The target was a bacterial OB-fold protein containing a Zn-ribbon domain. Its binding site spanned several strands and the neighbouring loops, with hydrophobic side chains among a number of arginines and a few acidic residues. The binder was a helical minibinder of 86 residues.

Target sequence: MGGRPGRVSASSSSLEPRARRPIVPFLRLPERGEPHLVGQRCQGCGAVYLSSRRACSRCFAQGPFEEIPLSRRGALWVYSIVHQSSPGVPVPYVVGVVDLPEGVAVRCNIIDVAPDPARLRFGMPVEMTTAVSQQDREGNDVVAFYFRPVER

Starting binder sequence: MSFSEFISTVNKILGDYEKKFSKTGSLKKKEEYLREALREIKYLASQNGYSLEDFEQPIEDFVDHFHPAGFAFSYYEIMEILEEVN

A model of the two together, with the target as the first chain:
Amino acid sequence: MGGRPGRVSASSSSLEPRARRPIVPFLRLPERGEPHLVGQRCQGCGAVYLSSRRACSRCFAQGPFEEIPLSRRGALWVYSIVHQSSPGVPVPYVVGVVDLPEGVAVRCNIIDVAPDPARLRFGMPVEMTTAVSQQDREGNDVVAFYFRPVER
Amino acid sequence: MSFSEFISTVNKILGDYEKKFSKTGSLKKKEEYLREALREIKYLASQNGYSLEDFEQPIEDFVDHFHPAGFAFSYYEIMEILEEVN
Repeated sequence: MGGRPGRVSASSSSLEPRARRPIVPFLRLPERGEPHLVGQRCQGCGAVYLSSRRACSRCFAQGPFEEIPLSRRGALWVYSIVHQSSPGVPVPYVVGVVDLPEGVAVRCNIIDVAPDPARLRFGMPVEMTTAVSQQDREGNDVVAFYFRPVER
Repeated sequence: MSFSEFISTVNKILGDYEKKFSKTGSLKKKEEYLREALREIKYLASQNGYSLEDFEQPIEDFVDHFHPAGFAFSYYEIMEILEEVN
């Protein structure tokens, strides 16, 4: 995709549809197909990174990187159950690191599971889902990604 | 400063302001602290010849790290605020 997206003027009118904005640039929200993450694959050695970068941390090549779609399923590597957070943030909640088949790790909330060690295990299969997490300053829906156990 | 020192300092600036963010429930205060951090980063970049593209990654990582709690600004919102600060 070329160029930066144009800035859209704020709208307070209910006559204009709210835009859906991804929380991070590596979350893609296609009109057709499932939401997914993208990674940056080093063309020199094949290492995959979640965010953009100047050089590969593994082989030190200065690029090029190829954007690739990432798998919507992975394995829960580690998690924490958070019992204390910022004022106004409901607790408890689960934060985890998910290993994707492409060799990249993704940090996010683990949802649709009780925040209980009896319900979580290292290595369990998880799948990606999305939801509106907040509104931005202009009233646009902000879409975040999450992972949840495959066996619901 | 070197690029790695620049990135390290950007991460320190973001980390320091995250501590302030996490102690308030006020979105207005969170935005004020964010503006302070972004001014500092923007100034640091300009003093060392770095551009926006040079610190996009730390900002992406910051959002990804803290957004699971549901109160952080989106990456795009941060970039908009960055354009607003002097």

Nothing was measured: the complexes were modelled, and every effect on binding was computed from their interfaces. Each step made one or two substitutions in the best binder so far, called the parent, and was compared with it.

Step 1 made Y75W in helix 4, where the binder's Tyr75 lay against target Pro25 and shared a backbone-to-backbone hydrogen bond with target Ile23. The variant underperformed the parent in silico. Tryptophan kept both interactions, while elsewhere binder Val63 left target Ile23, and binder His67 and Phe71 gained contacts with target Phe145 and Gln134, respectively. These mixed changes gave no clear explanation.

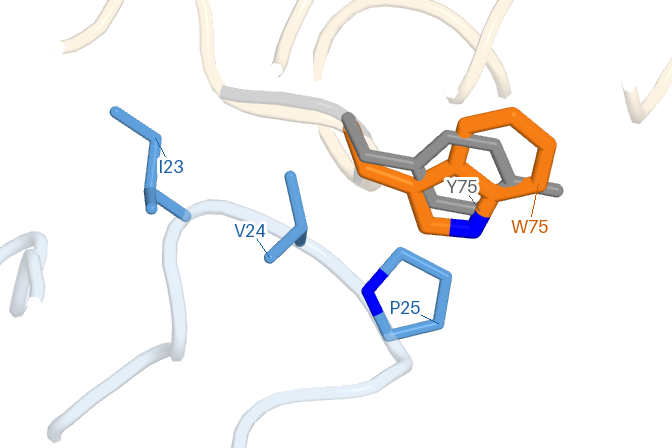
Y75W beside target Ile23, Val24 and Pro25, with the old side chain in gray, the new one in orange and target residues in blue. In every panel, a dashed line is a polar contact in that particular model; the text goes by what most predictions agree on, which may be fewer bonds.

Step 2, H65E+I81Y, replaced two binder residues resting on target arginines: His65 of helix 3 on Arg107, and Ile81 of helix 4 on Arg137. The pair was predicted to diminish binding greatly. No reliable bound arrangement emerged, and the effects of the two substitutions could not be separated.

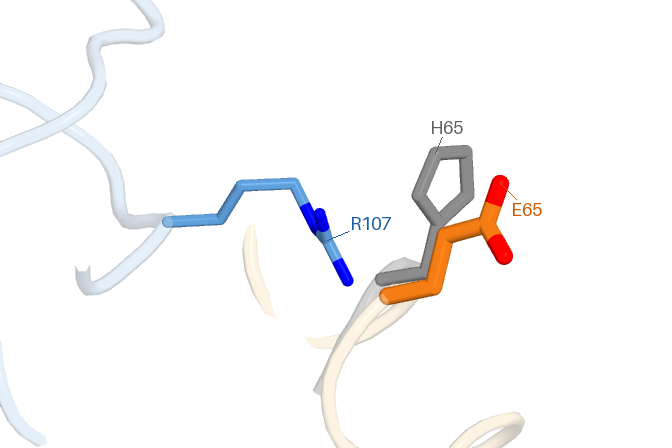
H65E and target Arg107.

In step 3, I81Q alone changed the isoleucine lying against target Arg137. This variant underperformed by a wide margin in silico and could not be placed on the target with confidence. Arginine has a hydrocarbon stem beneath its charged tip, and a branched, nonpolar isoleucine may have suited that stem better than a flexible amide.

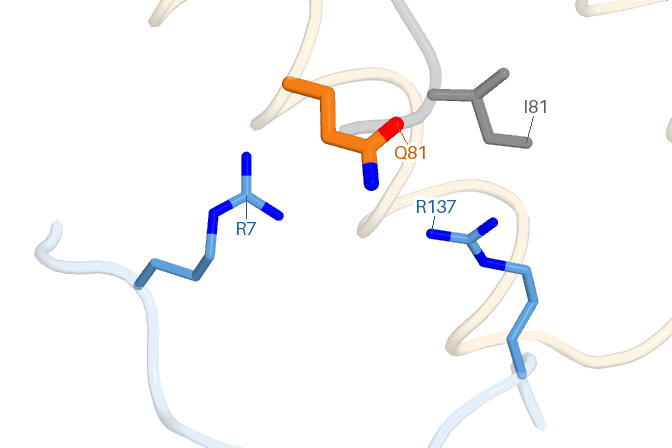
I81Q laid onto the parent's pose, with target Arg7 and Arg137.

Step 4 tested K23Y in helix 1, where Lys23 only grazed target Pro87. The substitution was predicted to diminish binding. Tyrosine made equally little contact with the proline, and although binder His67 gained packing against target Phe145, the contacts did not account for the decline.

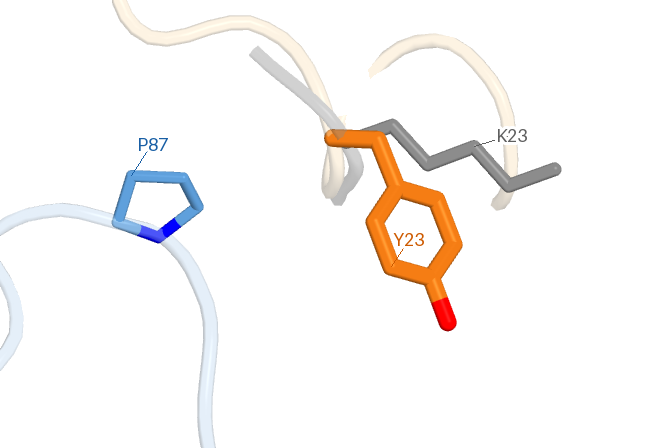
K23Y near target Pro87.

Step 5 introduced H67M in helix 3. His67 had leaned on target Ile23 and hydrogen-bonded to target Ser133. The variant outperformed the starting design in silico and became the parent. Methionine gave up the hydrogen bond but packed against both Ile23 and Phe145 of the target, while binder Pro68 lost its packing on target Asn109. A flexible, nonpolar side chain probably fitted this hydrophobic patch better than the polar ring had.

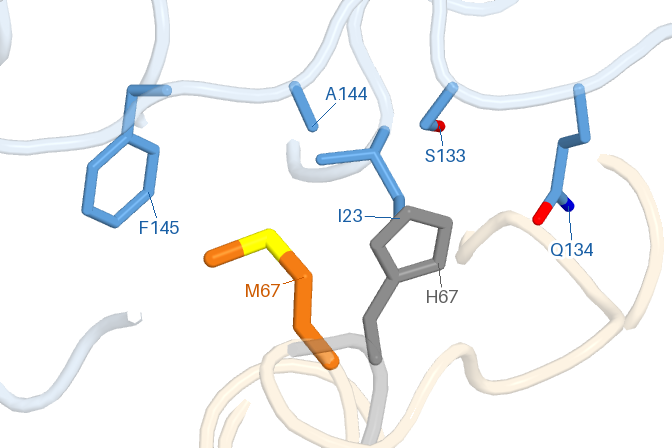
H67M among target Ile23, Ser133 and Phe145.

Step 6, P68S, changed the next residue in helix 3, a proline that sat against target Val95 and Cys108 and made a backbone hydrogen bond to target Asn109. Predicted binding diminished. Serine lost all three contacts and instead formed a backbone hydrogen bond to target Tyr93, suggesting that it offered too little nonpolar surface to stay seated on these strands.

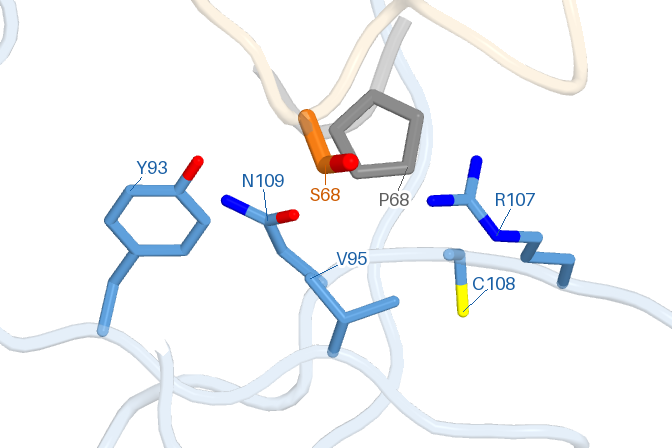
P68S with target Tyr93, Val95, Cys108 and Asn109.

Step 7 made E80Y in helix 4, where the parent's Glu80 lay near the like-charged target Glu138. A steep loss of binding was predicted, and the model gave no dependable pose. Glu80 had formed a salt bridge with target Arg21 in the starting design, so its charge may have been worth more in this arginine-rich area than the local repulsion cost.

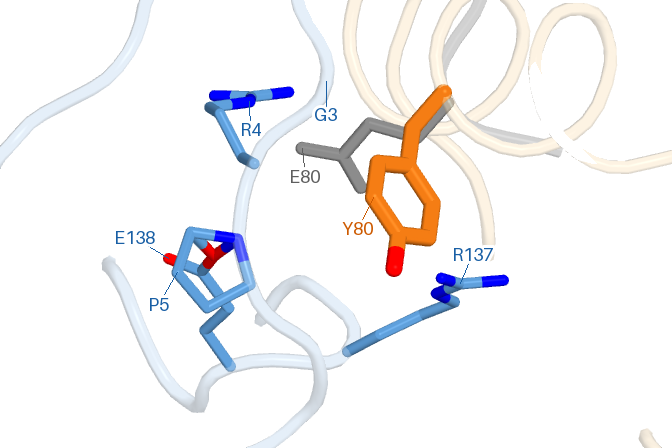
E80Y superimposed on the parent's pose, with target Arg4, Arg137 and Glu138.

In step 8 the substitutions were F3E+T24M. Phe3 of helix 1 had rested on target Arg54, and the binder's loop residue Thr24 had brushed target Pro87. In silico, the variant badly underperformed. Glu3 formed a salt bridge with Arg54, while Met24 found no consistent partner. An exposed ion pair may have been a poor exchange for aromatic packing on the arginine, though T24M could also have been responsible.

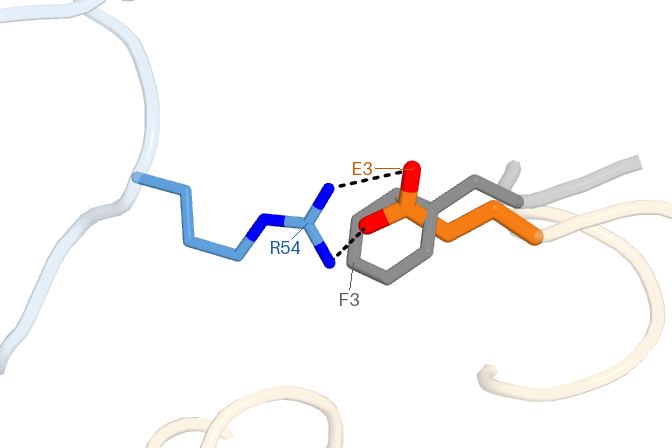
F3E next to target Arg54.

Step 9 combined Q57R+P68E in helix 3. Gln57 had contacted target Ser52 and Arg53, and Pro68 still met target Val95, Cys108 and Asn109. Together the changes were predicted to diminish binding sharply, leaving the complex too uncertain for contacts to be read. An arginine beside Arg53 and a carboxylate against Val95 were both plausible liabilities, but neither was tested alone.

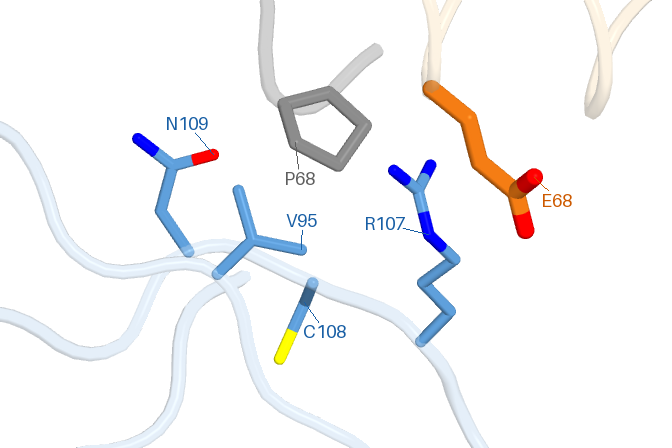
P68E laid onto the parent's pose, with target Val95, Arg107, Cys108 and Asn109.

Step 10 brought F71L to the loop between helices 3 and 4, where Phe71 made only glancing contact with target Gln134. The leucine variant underperformed in silico, despite gaining a backbone hydrogen bond to Gln134. The interface contacts left this unexplained, although the aromatic ring might have helped support the binder's own loop.

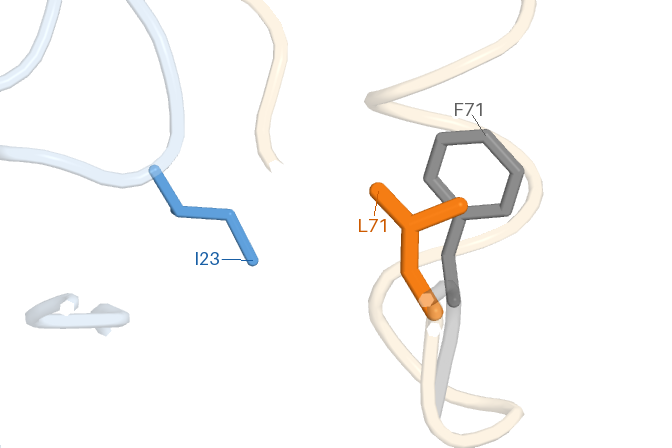
F71L with target Ile23.

Step 11 applied I81Q to the parent carrying Met67, in which Ile81 still lay against target Arg137. Once again predicted binding was greatly diminished, with no trustworthy pose. The same result in two backgrounds strengthened the inference that nonpolar packing mattered here.

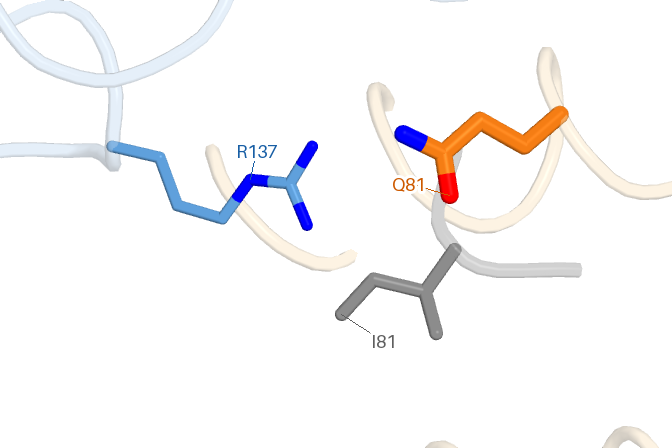
I81Q overlaid on the parent's pose, beside target Arg137.

Step 12 paired K23L+E77I. Lys23 had scarcely reached target Pro87, whereas Glu77 of helix 4 had packed against target Asp136 and hydrogen-bonded to the backbone of target Arg137. The variant severely underperformed in silico, and its placement was unresolved. An isoleucine side chain cannot make that hydrogen bond, which offered a likely cause, but K23L may have contributed too.

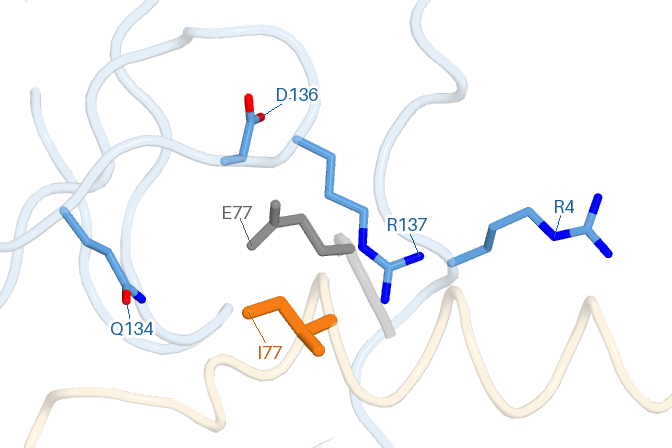
E77I with target Gln134, Asp136 and Arg137.

Step 13 made D64N in helix 3, where Asp64 sat against target Phe26. This was predicted to boost binding and was carried forward. Asn64 kept the Phe26 contact and added a hydrogen bond to the backbone of target Arg107, while binder Met67 gained packing on target Cys108. The amide probably helped because it could donate a hydrogen bond and put no charge beside the aromatic ring, with almost no change in size.

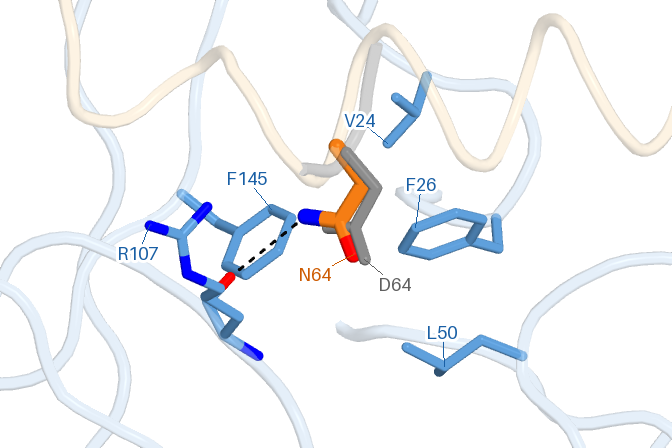
D64N among target Val24, Phe26, Leu50 and Arg107.

Step 14, F21Y, added a hydroxyl to a helix 1 residue that had no consistent contact with the target. The variant outperformed the parent in silico and replaced it. Tyr21 just reached target Arg4 and Ser86, and binder Phe71 gained a backbone hydrogen bond to target Gln134. Meanwhile binder Ser22 lost its backbone hydrogen bond to target Ser86, and binder His65 came away from target Arg107. A more polar ring may have suited the interface rim, but these exchanges did not establish a cause.

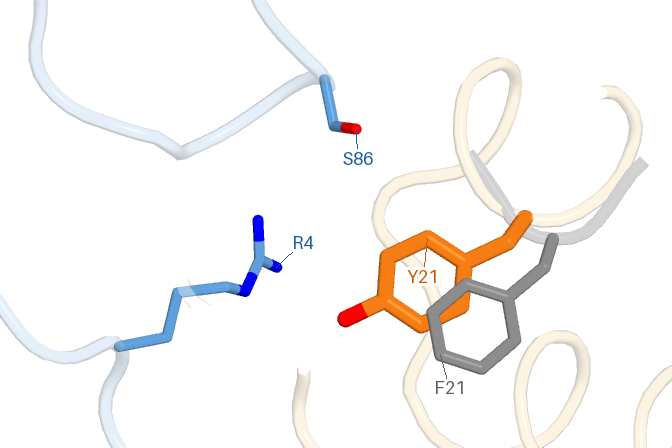
F21Y near target Arg4 and Ser86.

Step 15 introduced I41M+P68T. Ile41 of helix 2 had no lasting target contact, while Pro68 touched target Val95 and Cys108 and bonded through its backbone to target Asn109. A boost in binding was predicted, and both substitutions passed into the parent. Thr68 retained the proline's contacts, added packing on Asn109 and hydrogen-bonded to target Arg107. Binder Ser22 gained a hydrogen bond to target Ser86, binder Met67 lost its Cys108 contact, and Met41 remained off the interface. Threonine's methyl and hydroxyl plausibly suited this mixed surface, though an indirect contribution from Met41 could not be excluded.

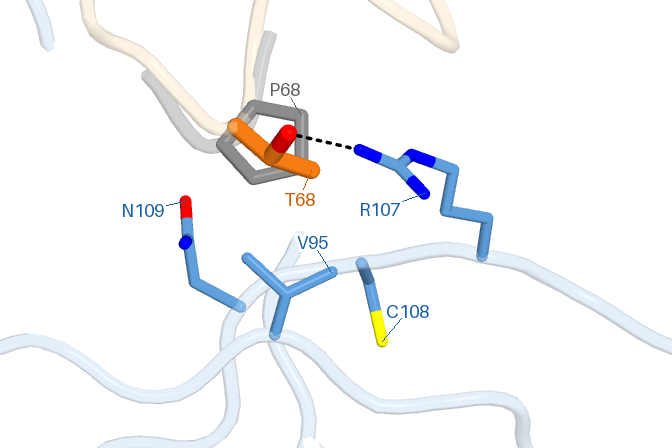
P68T with target Val95, Arg107, Cys108 and Asn109.

Step 16 tested T68Y, replacing the threonine that engaged target Val95, Arg107, Cys108 and Asn109. It underperformed the parent in silico. Tyrosine lay against Val95 and Arg107 and kept the backbone bond to Asn109, but lost the hydrogen bond to Arg107 and the packing on Cys108 and Asn109. The ring was probably too large to settle where proline and threonine had.

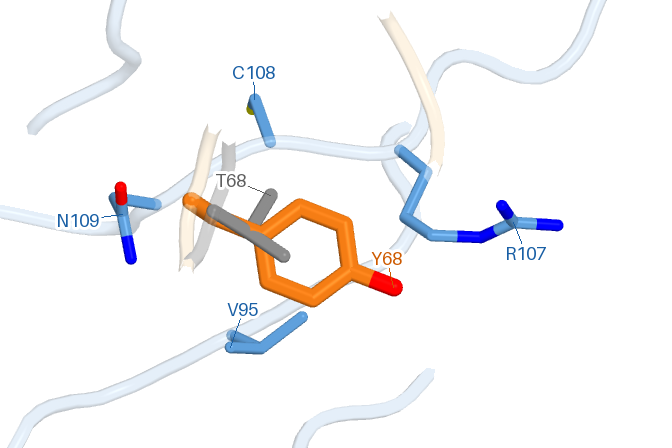
T68Y beside target Val95, Arg107, Cys108 and Asn109.

The best design overall came from step 15. It carried F21Y+I41M+D64N+H67M+P68T, had a confidently predicted interface and far outperformed the starting binder in silico.

Final binder sequence: MSFSEFISTVNKILGDYEKKYSKTGSLKKKEEYLREALREMKYLASQNGYSLEDFEQPIEDFVNHFMTAGFAFSYYEIMEILEEVN

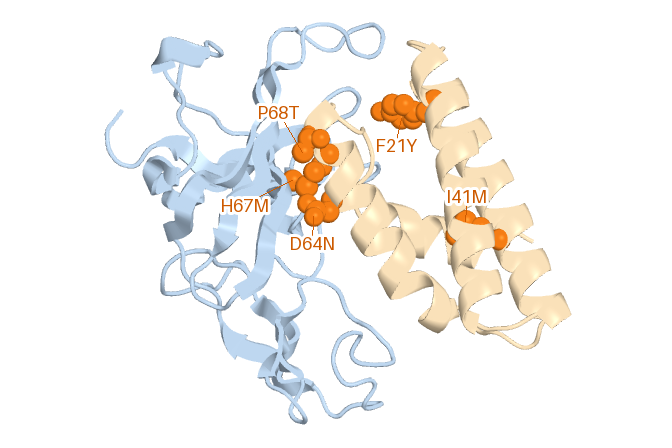
The final complex, with the target in pale blue, the binder in pale orange and side chains that differ from the start as orange spheres.

Helices 3 and 4 and their connecting loop carried most of the modelled interface. On helix 3, the predictions favored a neutral hydrogen-bond donor at position 64, a flexible hydrophobic side chain at 67 against target Ile23 and Phe145, and a compact residue with some nonpolar surface at 68. Threonine served best there, though it was only assessed alongside Met41. They also favored keeping Phe71 in the loop and, on helix 4, Tyr75 against target Pro25, an acid at 80 near target Arg21 and Arg137, and nonpolar Ile81 on Arg137. At the rim, tyrosine was preferred to phenylalanine at 21, and lysine to tyrosine at 23. Support for the binder's Phe3, Gln57, His65 and Glu77 was less certain, since each was changed only as part of a pair.

The predictions argued against a small polar or bulky aromatic residue at 68, tryptophan at 75, tyrosine at 80 and glutamine at 81. A new salt bridge or hydrogen bond was not enough to raise predicted binding, so the safer choice appeared to be adding polar contacts while preserving the packing already in place.